Designing a minibinder for a histidine phosphatase family protein

The target, a histidine phosphatase family protein from Actinomycetota: MELVLVRHAQPEWSRDRTARVDPGLTERGRRQAQLAAGRLAERAFDRLLVSTATRARETAAPLGELRPAVALEEREWLHEIHMPAHWEGTPQEEVDRTFREARVRSREDWWQGIPGGESFGDFHARVTAGLDGELADLGLERDQHGFWQLPDRLPERVVMVAHAGTNSVVLGHLLGLEPQPWEWERFASDHASLTVLRTAPIGSGHIFSLQYFSDVEHLPAELVTA

The starting design, an 83-residue minibinder: SKEQEKQVFLFIYFFFFYFPSDLQLFLDQLEEGNLDDFSEDAVRTLKRLRDLFRRMRRDGDFSPAAVNEFLDVLSGYFERNFN

Here is the predicted structure of the unmutated complex.
């Protein structure tokens, strides 16, 4: 099985002086999404899983139009680490404590994140549990030694459209790396990039093998953004 | 409005803490925009944060002193405007 992780195209975090929690794409982002879709559509794929975030849905939409026979399946577990949607009413003392603690952060403090937002620990648990559940629904089971057992009938190619943070947690989890609360800094991908893993036989089971990371061959140099 | 300003500065904090790469993108998008509805204090503070962050990235300086300088500017805005 091949798993293709797509980072959403360039988002419009700010428009008309308004910061947006759930932005769509910039003009450049829409062009990136079209080029990624054209490349992904050159080969057949069996499943299209998409984060519920607007920027991810807009990234996936051109691919859905090129391949309408493949259902676009939204997944909440694919969503990026949630920012605090609203800090209104937060006491200044709590803001001051947060900034003070940020200056002296330990590794344990990184896992807790910031008040009102999703913790890194909760984010990591959500993404890894969602991924394991998805793979189990496809019939992939991990044996007592950590090798994947594949069913006789397995999708050949699954596309997931998500985020820098989500895709980095998926990578670390499938490659068996020790979890870190800064995975997206370990795996620095570009907007609308493709990251490809394939199952590879090892003894009587399988592992996930990283084939390509942050591949932007479909983008002209002036359209590459991070 | 004050709520729009608060949201912008909370996004700066979130991106600085979690996604420094997205902070640069966010600050660039704000610079391309028009901030007519923002207070003079907010506009000056945004410019200072942008200049500090650009310097930190250019120099590769994320030392405790540089990080504290950035956070002091950010927390100072909240203290002046929402205390």
């Amino acid at each position: 099985m091949e798993l293709v992780l797509v980072r959403h195209a360039q988002p419009e975090w700010s428009r008309d002086r308004t910061a947006r929690v759930d932005p769509g794409l910039t003009e450049r982002g829409r062009r990136q999404a079209q080029l990624a879709a054209g490349r992904l559509a050159e080969r057949a794929f069996d499943r299209l899983l998409v984060s519920t975030a607007t920027r991810a849905r807009e990234t996936a939409a051109p691919l859905g139009e090129l391949r309408p026979a493949v259902a676009l399946e939204e997944r909440e577990w694919l969503h990026e680490i949630h920012m605090p949607a609203h800090w209104e009413g937060t006491p200044q003392e709590e803001v001051d404590r947060t900034f003070r603690e940020a200056r002296v952060r330990s590794r344990e403090d990184w896992w807790q994140g910031i008040p009102g937002g999703e913790s890194f620990g909760d984010f990591h648990a959500r993404v890894t549990a969602g991924l394991d559940g998805e793979l189990a629904d496809l019939g992939l089971e991990r044996d007592q030694h950590g090798f994947w057992q594949l069913p006789d009938r397995l999708p050949e190619r699954v596309v997931m459209v998500a985020h820098a943070g989500t895709n980095s947690v998926v990578l670390g989890h499938l490659l068996g790396l020790e979890p870190q609360p800064w995975e997206w800094e370990r795996f620095a991908s570009d907007h609308a990039s493709l990251t490809v893993l394939r199952t590879a036989p090892i003894g009587s089971g399988h592992i996930f093998s990283l084939q390509y990371f942050s591949d932007v061959e479909h983008l002209p140099a002036e359209l590459v953004t991070a | 409005s004050k709520e729009q300003e608060k949201q912008v500065f909370l996004f700066i904090y979130f991106f600085f803490f979690y996604f420094p790469s997205d902070l640069q993108l966010f600050l660039d998008q704000l610079e391309e925009g028009n901030l007519d509805d923002f207070s003079e204090d907010a506009v000056r503070t945004l410019k200072r944060l942008r200049d500090l962050f650009r310097r930190m990235r250019r120099d590769g300086d994320f030392s405790p002193a540089a990080v504290n300088e950035f956070l002091d500017v950010l927390s100072g805005y909240f203290e002046r405007n929402f205390n």

The target site is made largely of loops. It offers nonpolar side chains such as Trp13, Met83, Trp87, Phe99 and Ile114, exposed backbone groups, and the charges of Arg7, Arg17 and Arg103. The binder meets it with helices 1, 2 and 4 and nearby loops. Nothing here has been assayed: all structures and effects on binding are model predictions.

Replacements are always in the binder, and each variant is compared with the parent sequence, the best design up to that point.

1. What do Y18F and L71Y do, when binder Tyr18 hydrogen-bonds to the target's Ile114 backbone and Leu71 rests on target Phe99 and Arg103? The variant scores about level with the parent sequence and is not kept. Phe18 loses that bond but keeps its ring contacts, while Tyr71 trades Phe99 for Ala102. The hydroxyl at 18 seems dispensable.

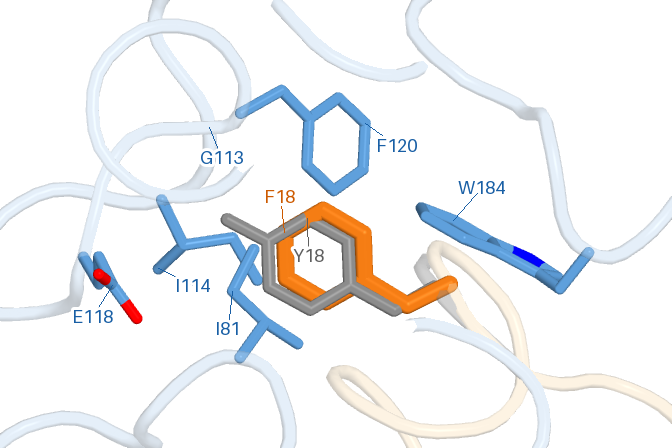
Y18F near target Ile114, Phe120 and Trp184, with the old side chain gray, the new one orange and target residues blue. In every panel, a dashed line is a polar contact in that particular model; a bond that most other predictions lack is treated as absent in the text.

2. Binder Phe15 lies against target Trp13 and Met83, and Gln29 hydrogen-bonds to the backbone of target Pro11, Trp13 and Ser14. How do F15H and Q29N fare? Predicted binding is far weaker, and no reliable complex emerges. Histidine may be too polar for its nonpolar neighbors, or asparagine too short to reach the backbone.

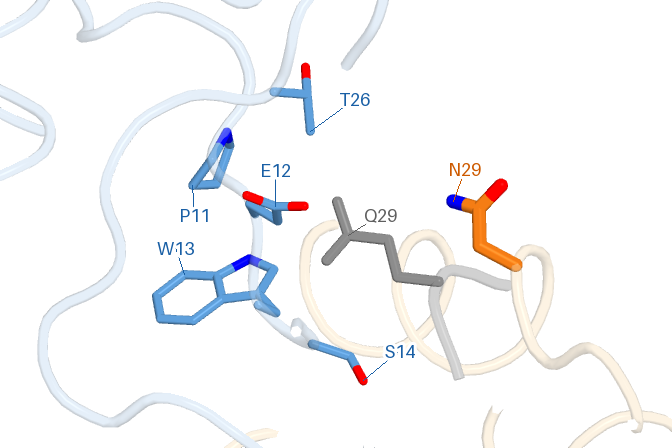
Q29N beside target Pro11, Trp13 and Ser14.

3. What happens with Q29T and N34K, which alter the same glutamine and a loop residue whose backbone bonds to target Arg17? The variant ranks lower. Thr29 finds no lasting partner, Lys34 only grazes Arg17, and binder Leu25 slips off target Pro11 and Trp13. The loss of glutamine's reach may loosen helix 2.

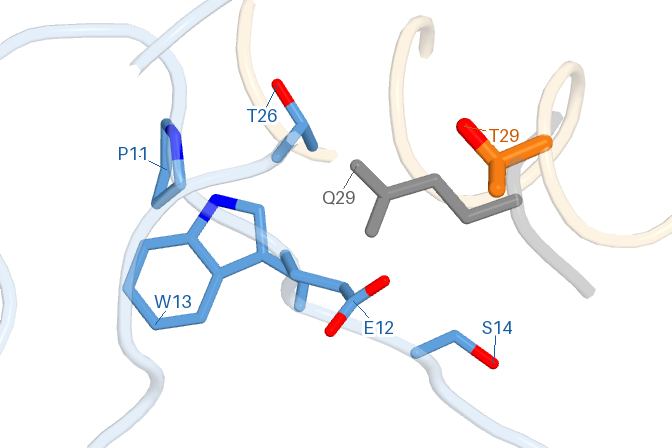
Q29T beside target Pro11, Glu12, Trp13 and Ser14.

4. Binder Glu3 brushes target His86, while Phe11 spans target Ala19, Arg20, Val21 and Met83. What comes of E3Y and F11V? Predicted affinity is lower. Tyr3 gains a hydrogen bond to His86, but Val11 retains only Met83, and the salt bridge from binder Asp22 to target Arg7 disappears. Valine is probably too small to bridge the loops that the ring joins.

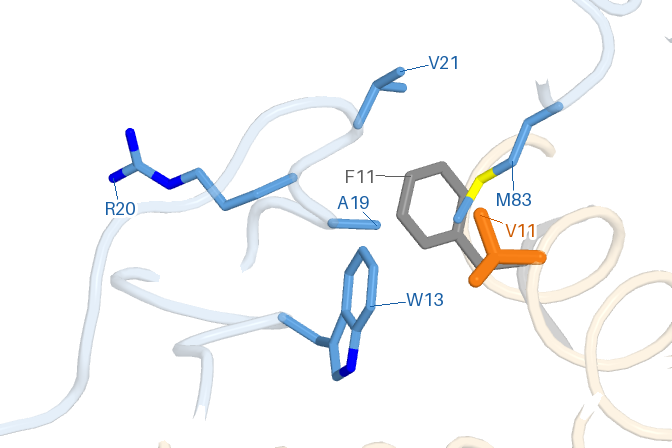
F11V among target Ala19, Arg20, Val21 and Met83.

5. How do Q4E, F14H and N68D perform, given that binder Gln4 bonds to target Thr18, Phe14 covers Met83, Pro84 and Ile114, and Asn68 bonds to Arg103? The set is predicted to be harmless, but offers no gain and is dropped. Glu4 forms a salt bridge with Arg17, His14 keeps Met83 and Ile114, and Asp68 hardly meets Arg103. Small gains and losses may cancel.

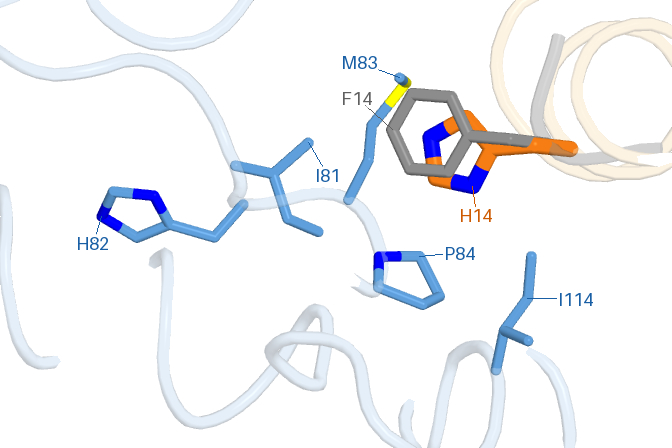
F14H near target Met83, Pro84 and Ile114.

6. Binder Leu25 sits on target Gln10, Pro11 and Trp13, Phe26 on Trp13, Ser14 and Ala19, and Glu79 just reaches Gln92. What is the effect of L25F, F26W and E79T? The variant scores far below the parent sequence, with no dependable binding geometry. Enlarging adjacent side chains may crowd the surface around Trp13, though no single replacement can be blamed.

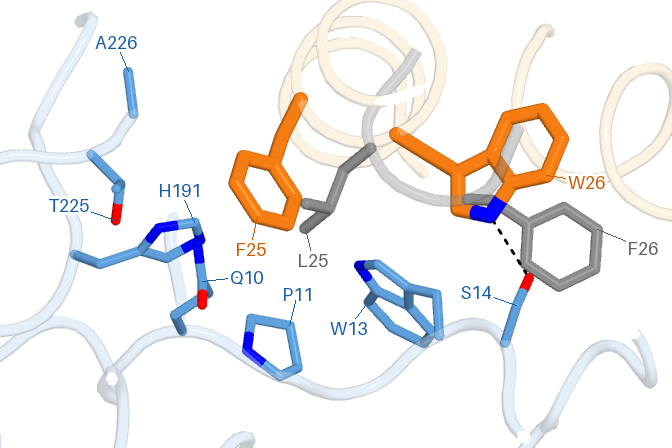
L25F and F26W by target Gln10, Pro11, Trp13 and Ser14.

7. What about E3K, S21T and Q29N, where binder Glu3 skims target His86, Ser21 skims Glu185 and Ala226, and Gln29 holds the backbone around Trp13? Predicted binding is weaker. Thr21 gains a hydrogen bond to Glu185, but Lys3 has no stable contact and Asn29 loses the backbone bonds. Asparagine has the same amide as glutamine, so length appears to matter.

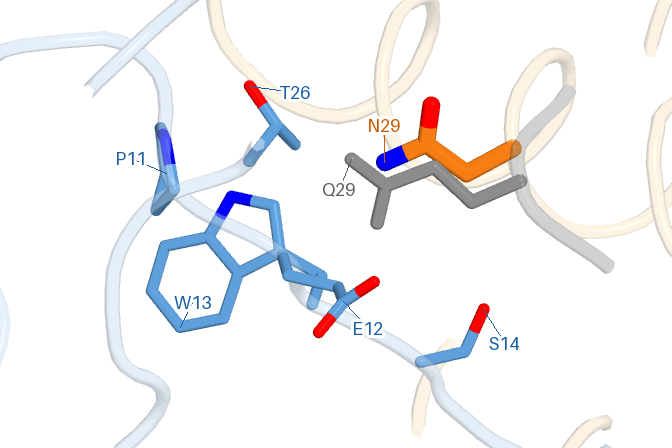
Q29N next to the target loop from Pro11 to Ser14.

8. Binder Phe11 bridges target loops, Tyr13 nestles among target Trp87, Thr98, Phe99 and Ile114, and Asp72 pairs with Arg103. Where do F11I, Y13R and D72Q leave the design? It ranks far lower, and its placement on the target becomes uncertain. Losing a ring, putting a charge in a nonpolar patch and removing a salt bridge could each contribute.

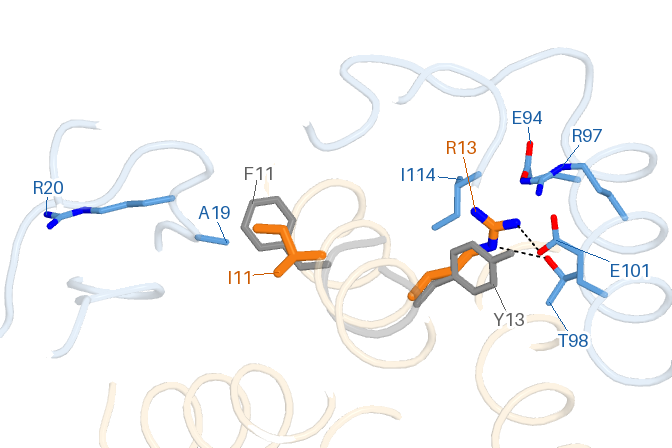
Y13R and F11I with target Ala19, Arg20, Thr98 and Ile114.

9. What follows from Y13L and F78M, which change that tyrosine and another binder ring resting on target Phe99? Predicted affinity is higher, and this variant becomes the parent sequence. Leu13 and Met78 both contact Trp87 and Phe99, while binder Leu10 gains target Pro84 and His86, and Lys6 pairs with Glu88. Slimmer nonpolar side chains may let helix 1 settle more comfortably, though the credit is shared.

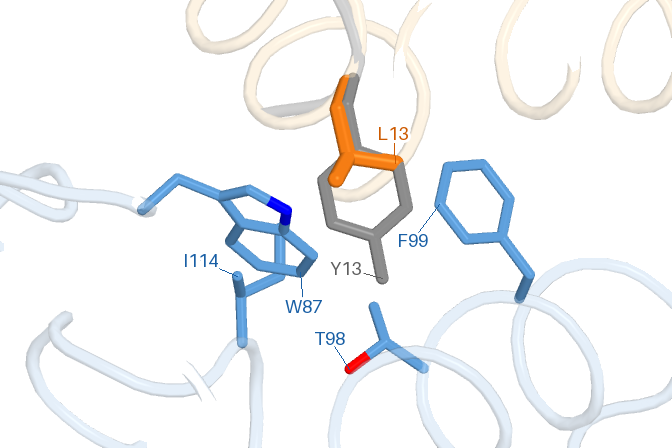
Y13L among target Trp87, Thr98, Phe99 and Ile114.

10. Binder Gln7 lightly meets target Ala19, Val21 and Ala85, Leu25 covers Gln10, Pro11 and Trp13, and Leu74 touches Phe99. How do Q7F, L25Q and L74V compare? Together they are predicted to be very harmful. Phe7 reaches Ala19 and Trp87, and Val74 keeps Phe99, but Gln25 holds only Gln10. Lost nonpolar contact at 25 is a plausible cause.

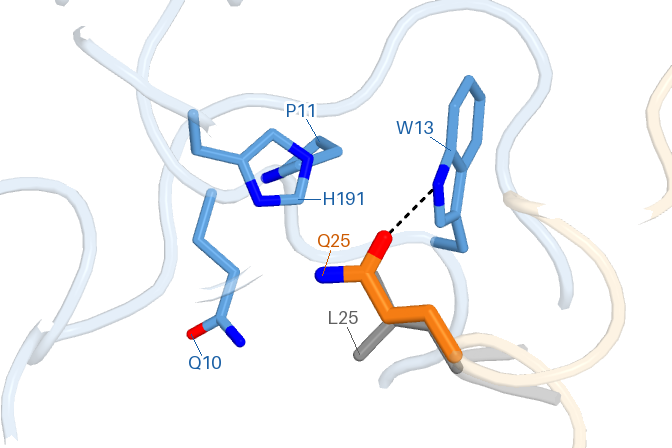
L25Q near target Gln10, Pro11 and Trp13.

11. What do F11L and F19R bring, when binder Phe11 spans the target's Ala19 loop and Met83, and Phe19 lies on Glu80, Ile81 and Trp184? The variant scores below the parent sequence. Arg19 makes a salt bridge with Glu80 but gives up Ile81 and Trp184. Leu11, like valine earlier, keeps only Met83. The new charge pair apparently cannot repay the lost packing.

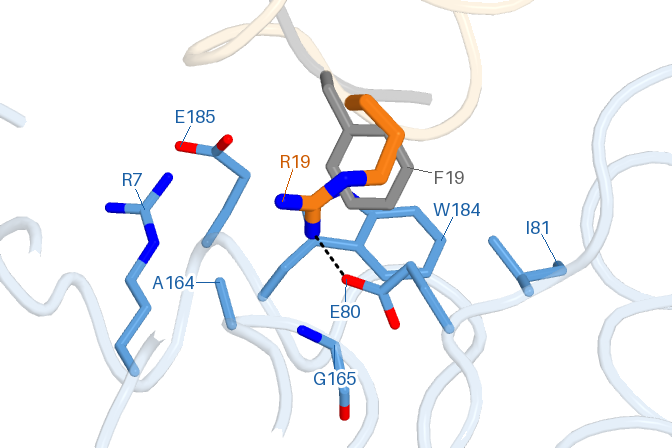
F19R beside target Glu80, Ile81 and Trp184.

12. Binder Phe14 now contacts target Met83 and Pro84, Leu25 the Pro11 loop, and Leu71 Phe99, Ala102 and Arg103. What results from F14Y, L25E and L71F? Predicted affinity is much lower. Tyr14 exchanges Pro84 for Trp87 and Ile114, and Phe71 leaves Phe99. Glu25 hydrogen-bonds to Gln10 but abandons Pro11 and Trp13, again suggesting that a polar group suits this spot poorly.

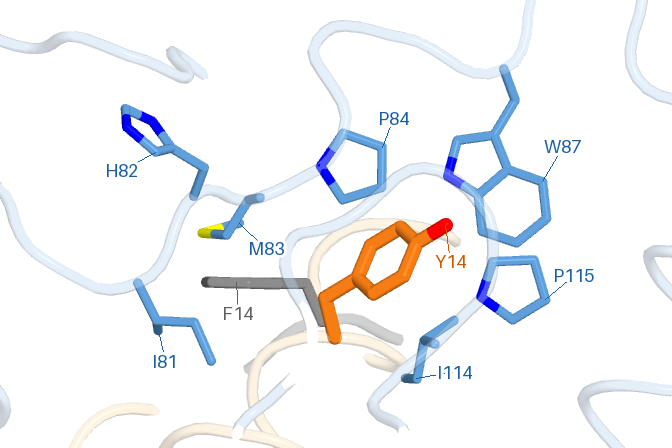
F14Y near target Met83, Pro84, Trp87 and Ile114.

13. How does the design respond to L10E, F15M and N34G, where binder Leu10 touches target Pro84, His86 and Trp87, Phe15 touches Trp13 and Met83, and Asn34 grazes Arg17? It ranks higher and becomes the parent sequence. Glu10 hydrogen-bonds to the Trp87 backbone, Met15 keeps both partners, and Gly34 stays peripheral. Binder Phe11 also gains target Trp13, and Phe14 gains Trp87. The new bond and a flexible methionine may both help seat helix 1.

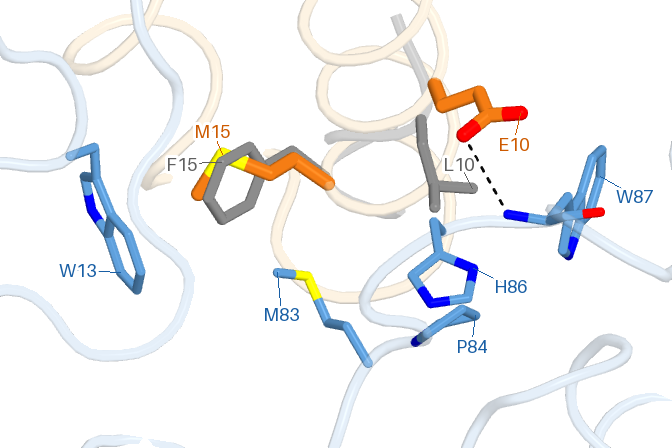
L10E and F15M with target Trp13, Met83, His86 and Trp87.

14. Binder Gln7 now bonds to the target's Ala19 backbone, Phe14 covers Met83, Pro84, His86, Trp87 and Ile114, and Leu71 meets Phe99 and Arg103. What do Q7L, F14I and L71F change? Predicted binding is weaker. Leu7 loses the bond and shifts to His86, Ile14 keeps all but His86, and Phe71 swaps Phe99 for Ala102. Tyr71 makes that swap without a net penalty, so the lost bond or the missing ring at 14 seems the likelier cause.

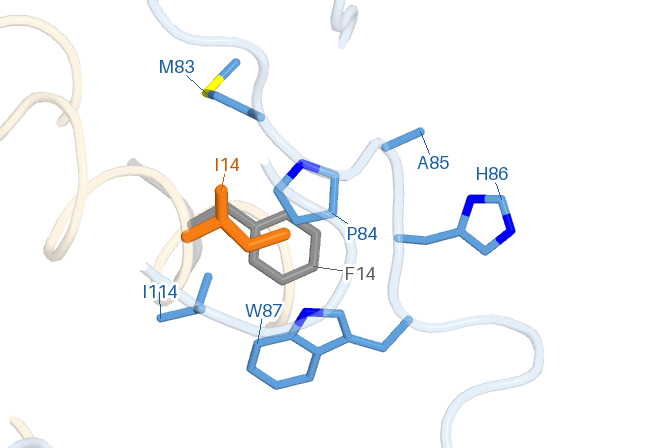
F14I among target Met83, Pro84, His86, Trp87 and Ile114.

15. With binder Glu10 bonded to the target's Trp87 backbone and Leu74 lacking a consistent partner, how do E10L and L74I turn out? The pair is predicted to be harmful. Ile74 gains Phe99, but Leu10 contacts Val95 instead of Trp87, and binder Leu13 loses Trp87 too. This supports a role for glutamate at 10, although the other replacement clouds the comparison.

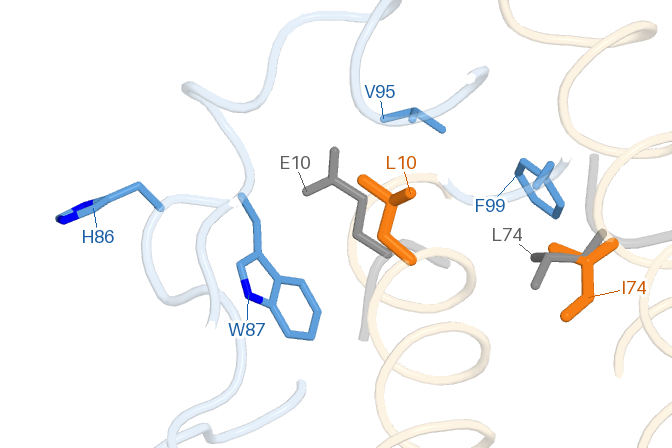
E10L and L74I near target Trp87, Val95 and Phe99.

16. Binder Phe17 lies against target Ala102, Trp110 and Ile114, Leu25 against Gln10, Pro11 and Trp13, and Leu30 against Arg17. What is the outcome of F17Y, L25E and L30H? The variant ranks far lower. Tyr17 adds Thr98 and Glu101, and His30 bonds to Ser14. Glu25 bonds to Gln10 but loses Pro11, while binder Leu13 and Phe14 leave Trp87. The contacts alone do not explain so large a drop, but every variant replacing Leu25 fares poorly.

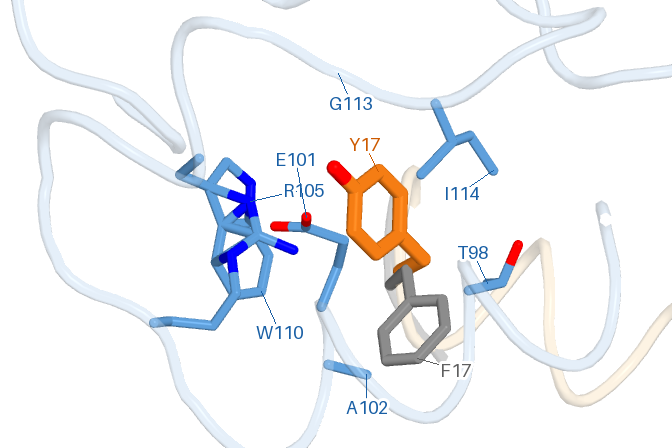
F17Y near target Thr98, Glu101, Ala102, Trp110 and Ile114.

17. What happens under F14Y, Y18F and F19P, when binder Phe14 covers the target's Met83 loop, Tyr18 bonds to the Ile114 and Glu118 backbones, and Phe19 contacts Glu80, Ile81, Met83 and Trp184? Predicted affinity is about unchanged, and the parent sequence stays. Phe18 loses its hydrogen bonds, and Pro19 keeps only Trp184. New bonds from Tyr14 to target Thr90 and from binder Gln7 to target Glu88 may compensate.

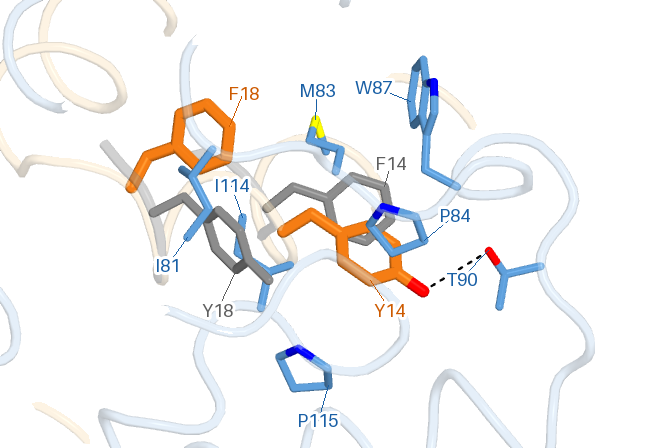
Y18F and F14Y with target Met83, Trp87, Thr90 and Ile114.

The best design is variant 13, which carries L10E, Y13L, F15M, N34G and F78M. It ranks far higher than the starting design, and its interface is predicted with confidence.

Its sequence: SKEQEKQVFEFILFMFFYFPSDLQLFLDQLEEGGLDDFSEDAVRTLKRLRDLFRRMRRDGDFSPAAVNEFLDVLSGYMERNFN

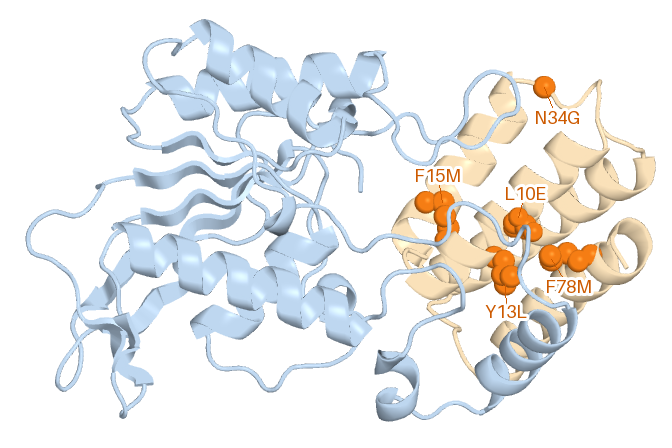
The whole final complex, with the target pale blue, the binder pale orange and side chains that differ from the start as orange spheres.

What does this target want from a binder? The predictions favor a largely nonpolar helix 1, with phenylalanine at 11 bridging target Ala19 and Met83, and rings at 14, 17 and 18 around target Ile114. Leucine at 13 and methionine at 15 are favored as parts of combined changes, as is glutamate at 10 for the target's Trp87 backbone. Helix 2 appears to need leucine at 25 against target Pro11 and Trp13, and glutamine at 29 to reach that loop's backbone. The best design also keeps binder Phe26 on target Trp13, Leu71 on Phe99, and salt bridges from Asp22, Asp37 and Asp72 to target Arg7, Arg17 and Arg103, respectively.

Positions 14, 18 and 19 allow some variation. Although no replacement is tested alone, the predictions argue against aliphatic side chains at 11, arginine at 13 or 19, histidine at 15, polar or bulky residues at 25, and shorter ones at 29. An added hydrogen bond or salt bridge generally fails to help when nonpolar packing is lost with it.